The target is a phage tail fibre protein N-terminal domain-containing protein.

Target sequence: MSVEKNKNVIITKKAREKLVKARAGAIQLPKIAGMAFGNGGVEADGTVKPPIDTQNGLTNELFRKEVDGYSFPADTTCRYECTLAENELVGEEISEIGLYDEEGDIVCIKTFMRKGKDDDVEQTYTLDDIF

Starting nanobody, numbered sequentially along the chain: QVQLVESGGGLVQAGGSLRLSCAASGSIFRIYNMGWYRQAPGKQREVVATSNIYGETNYADSVKGRFTISRDNDKNTVDLQMNNLKPEDTADYYCRALVLEEGKYFGFYWGQGTQVTVSS

Structure prediction before any mutation:
Amino acid sequence: MSVEKNKNVIITKKAREKLVKARAGAIQLPKIAGMAFGNGGVEADGTVKPPIDTQNGLTNELFRKEVDGYSFPADTTCRYECTLAENELVGEEISEIGLYDEEGDIVCIKTFMRKGKDDDVEQTYTLDDIF
Amino acid sequence: QVQLVESGGGLVQAGGSLRLSCAASGSIFRIYNMGWYRQAPGKQREVVATSNIYGETNYADSVKGRFTISRDNDKNTVDLQMNNLKPEDTADYYCRALVLEEGKYFGFYWGQGTQVTVSS
Repeated sequence: MSVEKNKNVIITKKAREKLVKARAGAIQLPKIAGMAFGNGGVEADGTVKPPIDTQNGLTNELFRKEVDGYSFPADTTCRYECTLAENELVGEEISEIGLYDEEGDIVCIKTFMRKGKDDDVEQTYTLDDIF
Repeated sequence: QVQLVESGGGLVQAGGSLRLSCAASGSIFRIYNMGWYRQAPGKQREVVATSNIYGETNYADSVKGRFTISRDNDKNTVDLQMNNLKPEDTADYYCRALVLEEGKYFGFYWGQGTQVTVSS
């Protein structure tokens, strides 16, 4: 029985390439460094746009910053957290996030309904790296 | 330090074409993403087209089929070919890049902008 997948979450093609190379011993797998944020995760009518399986980047990346930390909510799941400060992405409608590694490559992408960012609030996002 | 410089703006009749260019210079290890944004008077800045290091491109719905973004990684440039221009394309056009600087620092940079005016 396979794990149920969210159609709005993918592991990027670049990340899958790195994983197979790392298992073969051809490279060291780069660590996750941060989270990227964008507003291209929805169609013009607001419908959430599932990422394409071969996609390597966000549709429209607006911002990136280092993750605050990580945790392991399950044996094969690493959860990363990243908080947008009050002054970050003010006035933007966020609809896509991704994790990026130390080489700058996006390793996974999640799309979702627009979430507005106000100027006097922090917003905390999580994204799970699941195997 | 990274600098982006736009060129190619101007006045053009509706139905005409323009080609914008943006050149990046400075302490650049790698440019991850380059793109074009525009801002019409009284409006918020909006994405027009983007091109990432993998050759993936994205366009605003309003410009699909008319605009083409292209990137030259050897020259660190990104161009926007704008065809079949309409009065609603009138705006200041800005280049934006996500740059990995020497020493693994990521930064977003903007150009100063170039004005495009489309008359009917």

Every structure and effect here comes from comparing predicted complexes, and none is measured.

## Mutant 1: E101T+F106W

Both edits lie in CDR3, and the starting nanobody has no reliable pose from which to read their old contacts. Predicted binding is higher, and this mutant becomes the baseline. W106 packs against target R64 and G104, while T101 makes no lasting contact. The larger indole may offer the arginine a better stacking surface, though the two edits are not separated.

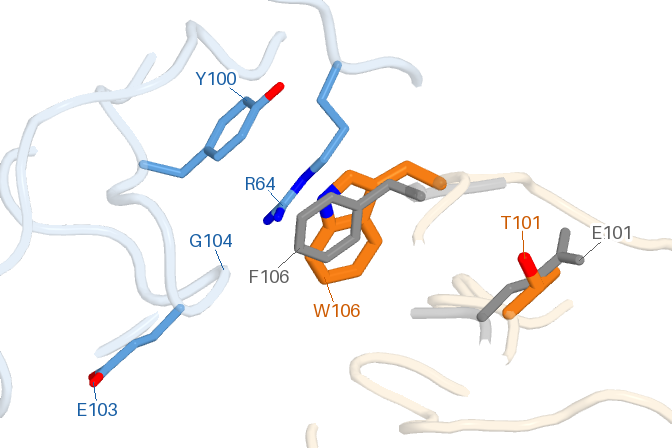
F106W and E101T near target R64, E103 and G104, with old side chains gray, new ones orange and target residues blue. Only one of the repeated predictions is pictured each time, with dashes for its possible hydrogen bonds; the discussion ignores those that don't recur across predictions.

## Mutant 2: R30H+T50L+L98D

R30 in CDR1 and T50 in CDR2 hydrogen bond to the backbone of target E103 and T59, respectively, and L98 in CDR3 lies against target R64. The edits are predicted to be strongly detrimental to binding. No dependable pose remains. Leucine lacks threonine's hydroxyl, histidine is shorter than arginine, and aspartate puts charge into a packing position, so any of the three could be responsible.

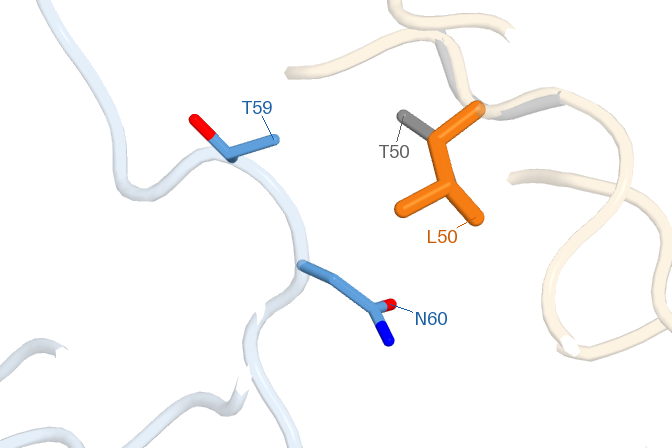
T50L laid onto the baseline pose, beside target T59 and N60.

## Mutant 3: E56N+F108L

Binder E56, in CDR2, packs against target Q55 and N56 and hydrogen bonds to target N56 and G57. F108, in CDR3, covers target E61, L62 and F63. The predicted interaction is heavily disfavoured, and the docking becomes uncertain. A shorter, neutral amide may miss the loop that glutamate reaches, and leucine also changes the packing.

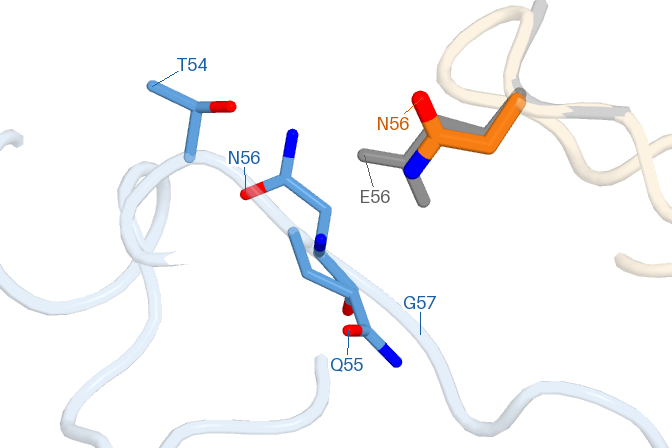
E56N laid onto the baseline pose, beside target T54 to G57.

## Mutant 4: Y54W+N58D+R96K

In CDR2, Y54 rests on target K14 and N56 and hydrogen bonds to target D105, while N58 touches target T59. In CDR3, R96 bonds to the backbone of target E61 and L62. What follows in the prediction is severe impairment, with no settled pose. Likely costs include losing the tyrosine hydroxyl and the guanidinium, whose several donors lysine cannot match geometrically.

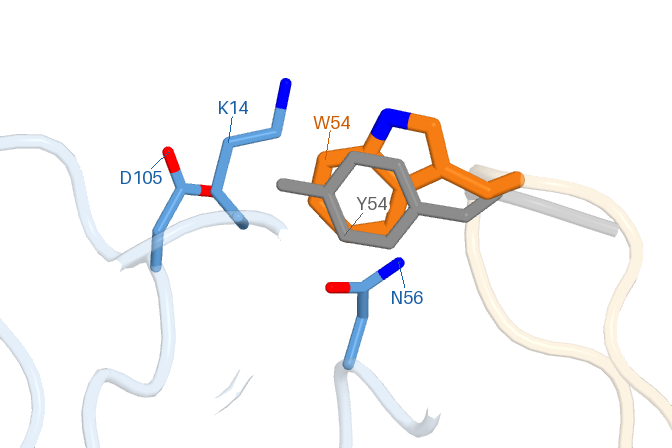
Y54W laid onto the baseline pose, among target K14, N56 and D105.

## Mutant 5: N33D+F108Y

N33, in CDR1, grazes target E61, and F108 sits on target E61 to F63. Predicted binding strength shrinks sharply, and the nanobody has no clear placement. A new carboxylate and a new hydroxyl might be hard to accommodate together near that glutamate.

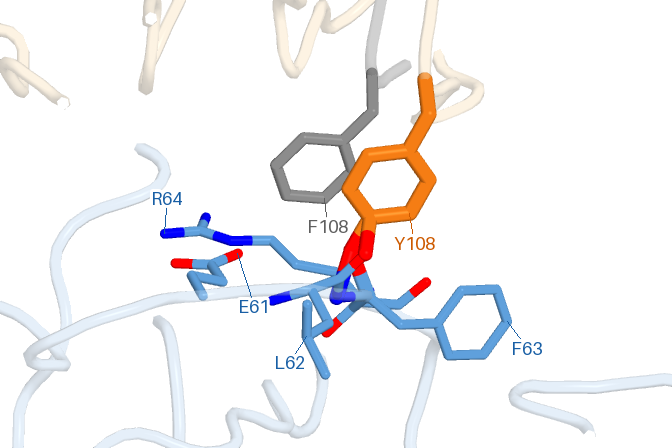
F108Y beside target E61, L62, F63 and R64.

## Mutant 6: Y105K

Binder Y105, in CDR3, has no consistent contact with the target. With lysine, predicted binding is higher, and the edit joins the baseline. K105 makes no consistent contact either, so the contacts do not explain the gain. An effect on loop shape or overall charge is possible.

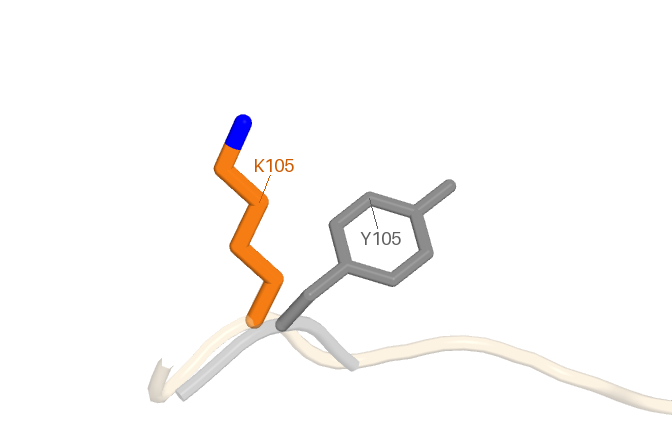
Y105K, with no target residue close enough to draw.

## Mutant 7: Y32N+N33D+F108G

In CDR1, Y32 brushes target G104 and D105, and N33 brushes target E61. F108 packs along target E61 to F63. The combination is predicted to be beneficial for binding, and all three edits are carried forward.

The pose shifts. N32 lightly touches target E61 and R64, and G108 leaves the interface. D33 packs against target E61 and bonds to its backbone despite their like charges. Binder T50, Y54 and L98 gain packing on target N60, G57 and E61, respectively. In exchange, binder V47 leaves target N60, L98 leaves target R64, and R96 loses its bond to target E61.

Removing two aromatic rings may let the nanobody reseat, with L98 taking over some of the surface F108 covered. N33D also appears in mutant 5, so its effect seems to depend on its neighbours.

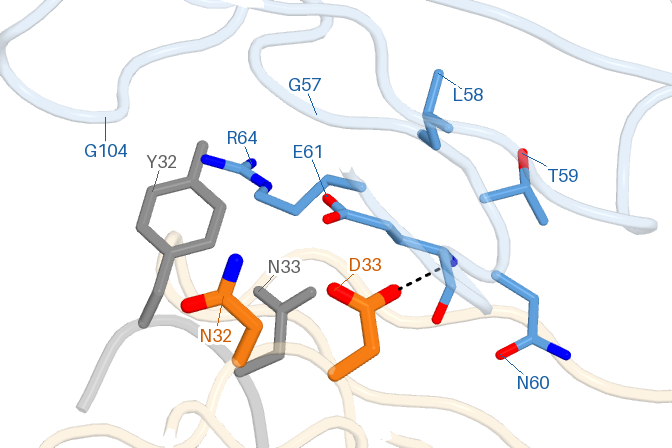
N33D and Y32N near target G57 to E61, R64 and G104.

## Mutant 8: D33E+N58R

D33 holds the backbone of target E61, and binder N58 rests on target T59. The modelled interaction is strongly disfavoured and has no reliable pose. An extra methylene could spoil the backbone bond while keeping the charge repulsion, and arginine may crowd T59.

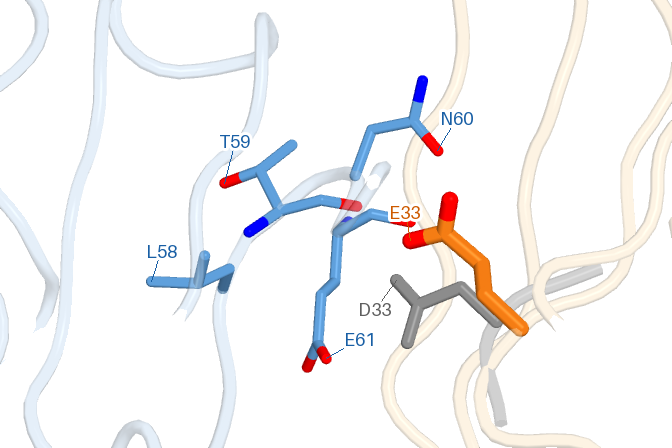
D33E laid onto the baseline pose, beside target L58 to E61.

## Mutant 9: F29S+K104R

Neither F29 in CDR1 nor K104 in CDR3 steadily touches the target. The prediction shows no net effect on binding, and the baseline stays. Both replacements also remain off the interface, which probably explains the tolerance.

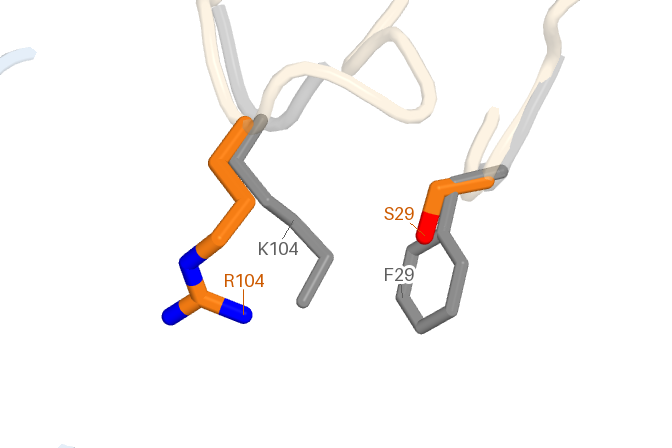
F29S and K104R, with no target residue within drawing range.

## Mutant 10: N52V+N58L

In CDR2, N52 hydrogen bonds to the backbone of target L58, and binder N58 packs against target T59. Predicted binding strength falls steeply, and the pose is no longer well defined. Valine cannot make a side-chain hydrogen bond, so a polar backbone group may be left unpaired, though the leucine could contribute too.

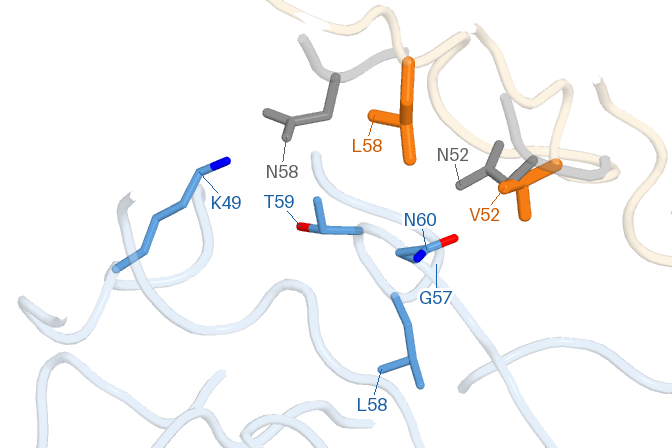
N58L and N52V near target K49 and G57 to N60.

## Mutant 11: R30G+N32S

R30 now only skims target E103, and N32 skims target E61 and R64. Predicted binding is much lower. The complex still has a pose, in which G30 makes no regular contact and S32 keeps the same light ones. Framework D61 even moves away from the like charge of target E43. These small changes hardly explain the drop, although glycine might loosen CDR1 and removes a positive charge near E103.

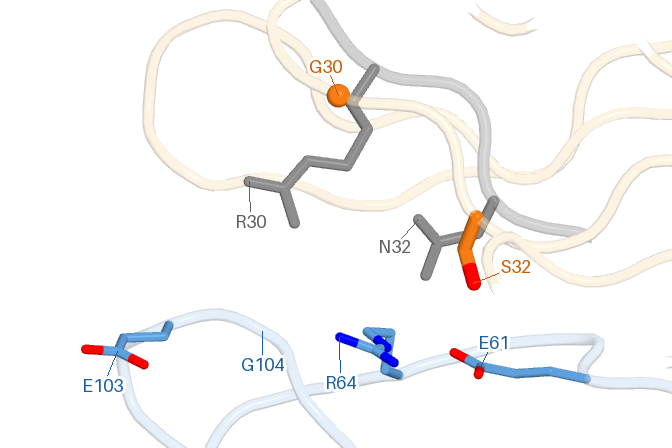
N32S and R30G near target E61, R64, E103 and G104.

## Mutant 12: G103S

Binder G103, in CDR3, makes no lasting target contact. Serine is likely neutral for predicted binding and is not kept. It finds no partner either, and the loop apparently has room for a small side chain.

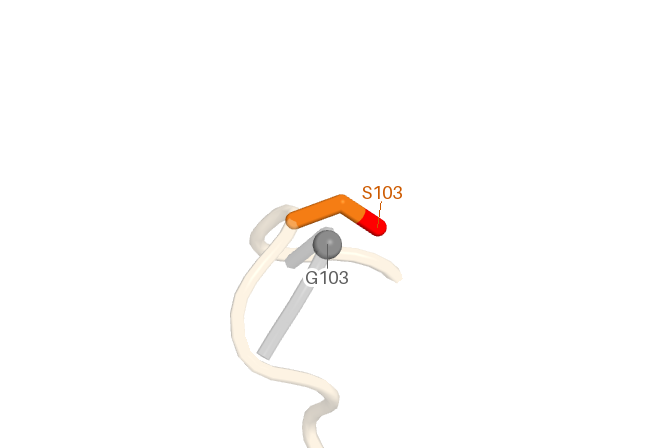
G103S, with no target residue near enough to show.

## Mutant 13: I31V

I31, in CDR1, does not regularly touch the target. The predicted interaction is essentially unaffected, leaving the baseline in place. Valine also stays off the interface and probably preserves the local structure, being similarly branched and hydrophobic.

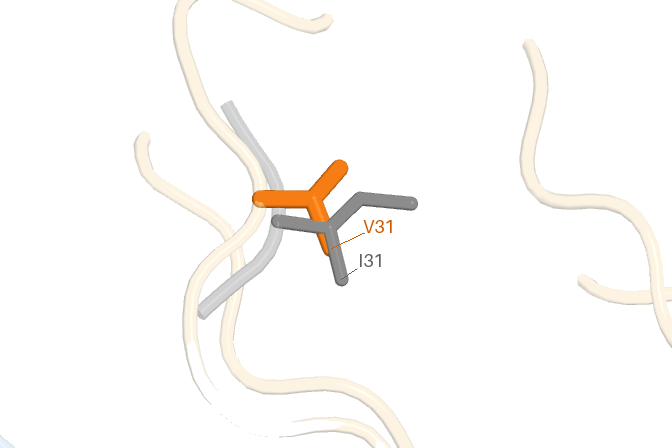
I31V, with no target residue within drawing range.

## Mutant 14: D33I+N52D+K104R

D33 and N52 bond to the backbone of target E61 and L58, respectively, while binder K104 has no steady partner. What follows is a large predicted impairment, without a trustworthy pose. K104R is tolerated in mutant 9, so suspicion falls on the other two. Isoleucine has no polar group, and aspartate lacks asparagine's hydrogen bond donor.

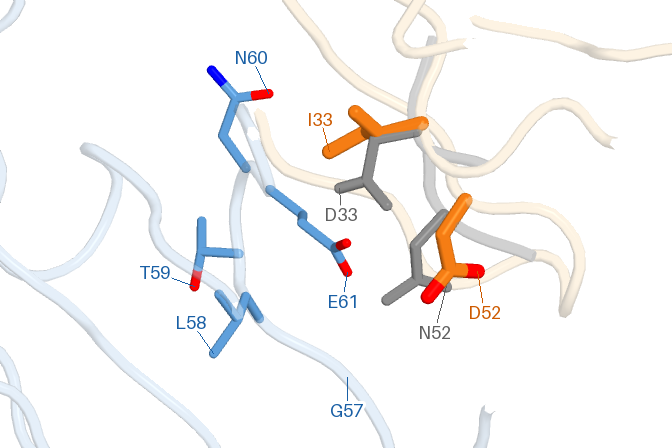
D33I and N52D laid onto the baseline pose, along target G57 to E61.

## Mutant 15: N32W+Y54I+R96F

N32 lightly contacts target E61 and R64. Y54 packs on target K14, N56 and G57 and bonds to target D105 and the I106 backbone. R96 lies against target L62 and bonds to its backbone. Predicted binding strength shrinks greatly, and no convincing pose emerges. Losing the hydrogen bonding groups at 54 and 96 could be enough, and tryptophan adds considerable bulk at 32.

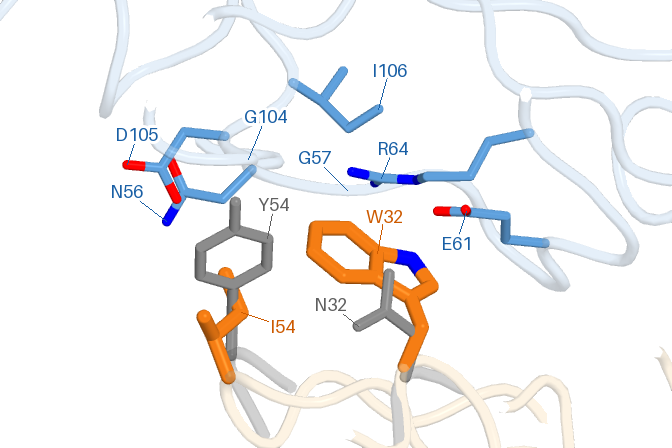
Y54I and N32W laid onto the baseline pose, near target N56, E61, R64 and D105.

## Mutant 16: D33N+E56D+W106F

D33 bonds to target E61, binder E56 to the backbone of target N56 and G57, and W106 packs against target F63 and R64. Predicted binding is far lower, and the placement becomes unreliable. Two edits restore starting residues, while E56D keeps the charge but shortens the side chain. As in mutant 3, reach at 56 may matter, but neither mutant isolates it.

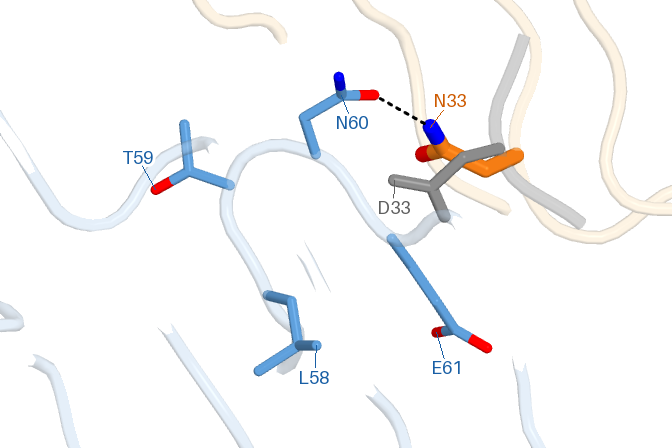
D33N beside target L58, T59, N60 and E61.

## Mutant 17: E102R

E102, in CDR3, has no persistent target contact. Reversing its charge is predicted to be highly detrimental to binding, and the pose becomes uncertain. The contacts offer no explanation. The glutamate may help organise CDR3, which now carries lysines at 104 and 105.

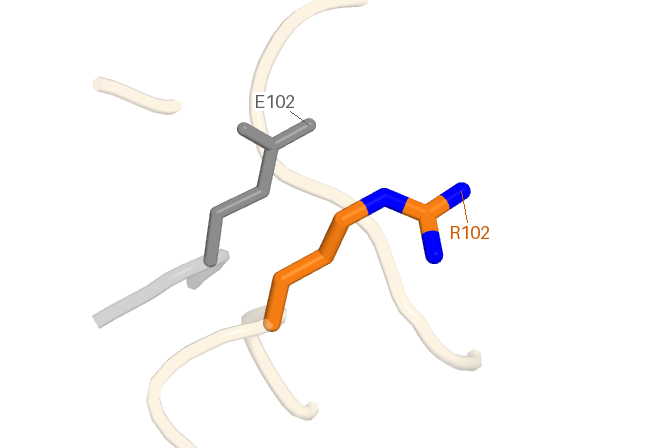
E102R, with no target residue close enough to draw.

## Mutant 18: Y54V

Y54 lies against target K14, N56 and G57 and hydrogen bonds to target D105 and I106. With valine, the predicted interaction is strongly disfavoured, and no reliable pose survives. This single edit shows that the position matters by itself. The site probably needs both the ring and its hydroxyl, consistent with the losses in the mutants carrying tryptophan or isoleucine here.

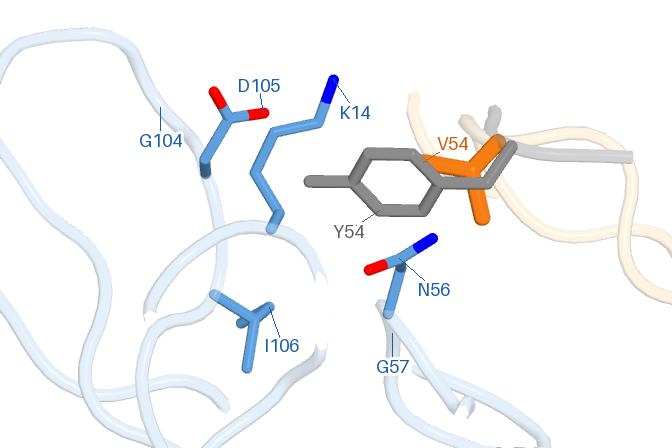
Y54V laid onto the baseline pose, among target K14, N56, G57 and G104 to I106.

## What the target wants

The best design is mutant 7, which carries Y32N+N33D+E101T+Y105K+F106W+F108G. Its predicted binding is far better than that of the starting nanobody, and its interface is modelled with moderate confidence.

Final sequence: QVQLVESGGGLVQAGGSLRLSCAASGSIFRINDMGWYRQAPGKQREVVATSNIYGETNYADSVKGRFTISRDNDKNTVDLQMNNLKPEDTADYYCRALVLTEGKKWGGYWGQGTQVTVSS

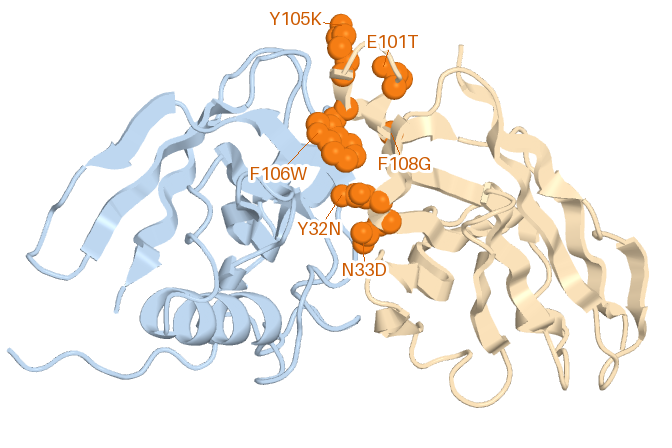
The final complex, with the target pale blue, the binder pale orange and side chains that differ from the start as orange spheres.

The predictions favour polar side chains that pair with the target's backbone from N56 to L62. Binder E56 meets target N56 and G57, N52 meets L58, T50 meets T59, D33 meets E61, and R96 meets L62. Alongside them, framework Y37 bonds to target N60 and binder N58 packs on target T59. Length and hydrogen bonding geometry seem important, since even conservative replacements appear in mutants that lose the pose, although always with other edits.

The best-supported preference is tyrosine at binder position 54, bridging target K14, the N56 loop, D105 and I106. Along the target strand L62 to R64, the predictions favour nonpolar packing from binder L98 and a broad aromatic such as W106. Asparagine at 32 and glycine at 108 suit this pose as a set with D33, and lysine is preferred to tyrosine at 105 despite making no steady contact.

They argue against making the backbone-binding residues hydrophobic, changing their length, or trimming R30 and N32 together. Binder positions 29, 31, 103 and 104 tolerate the substitutions tried, but a lack of contacts does not make a position free to change, and reversing the charge of E102 is best avoided.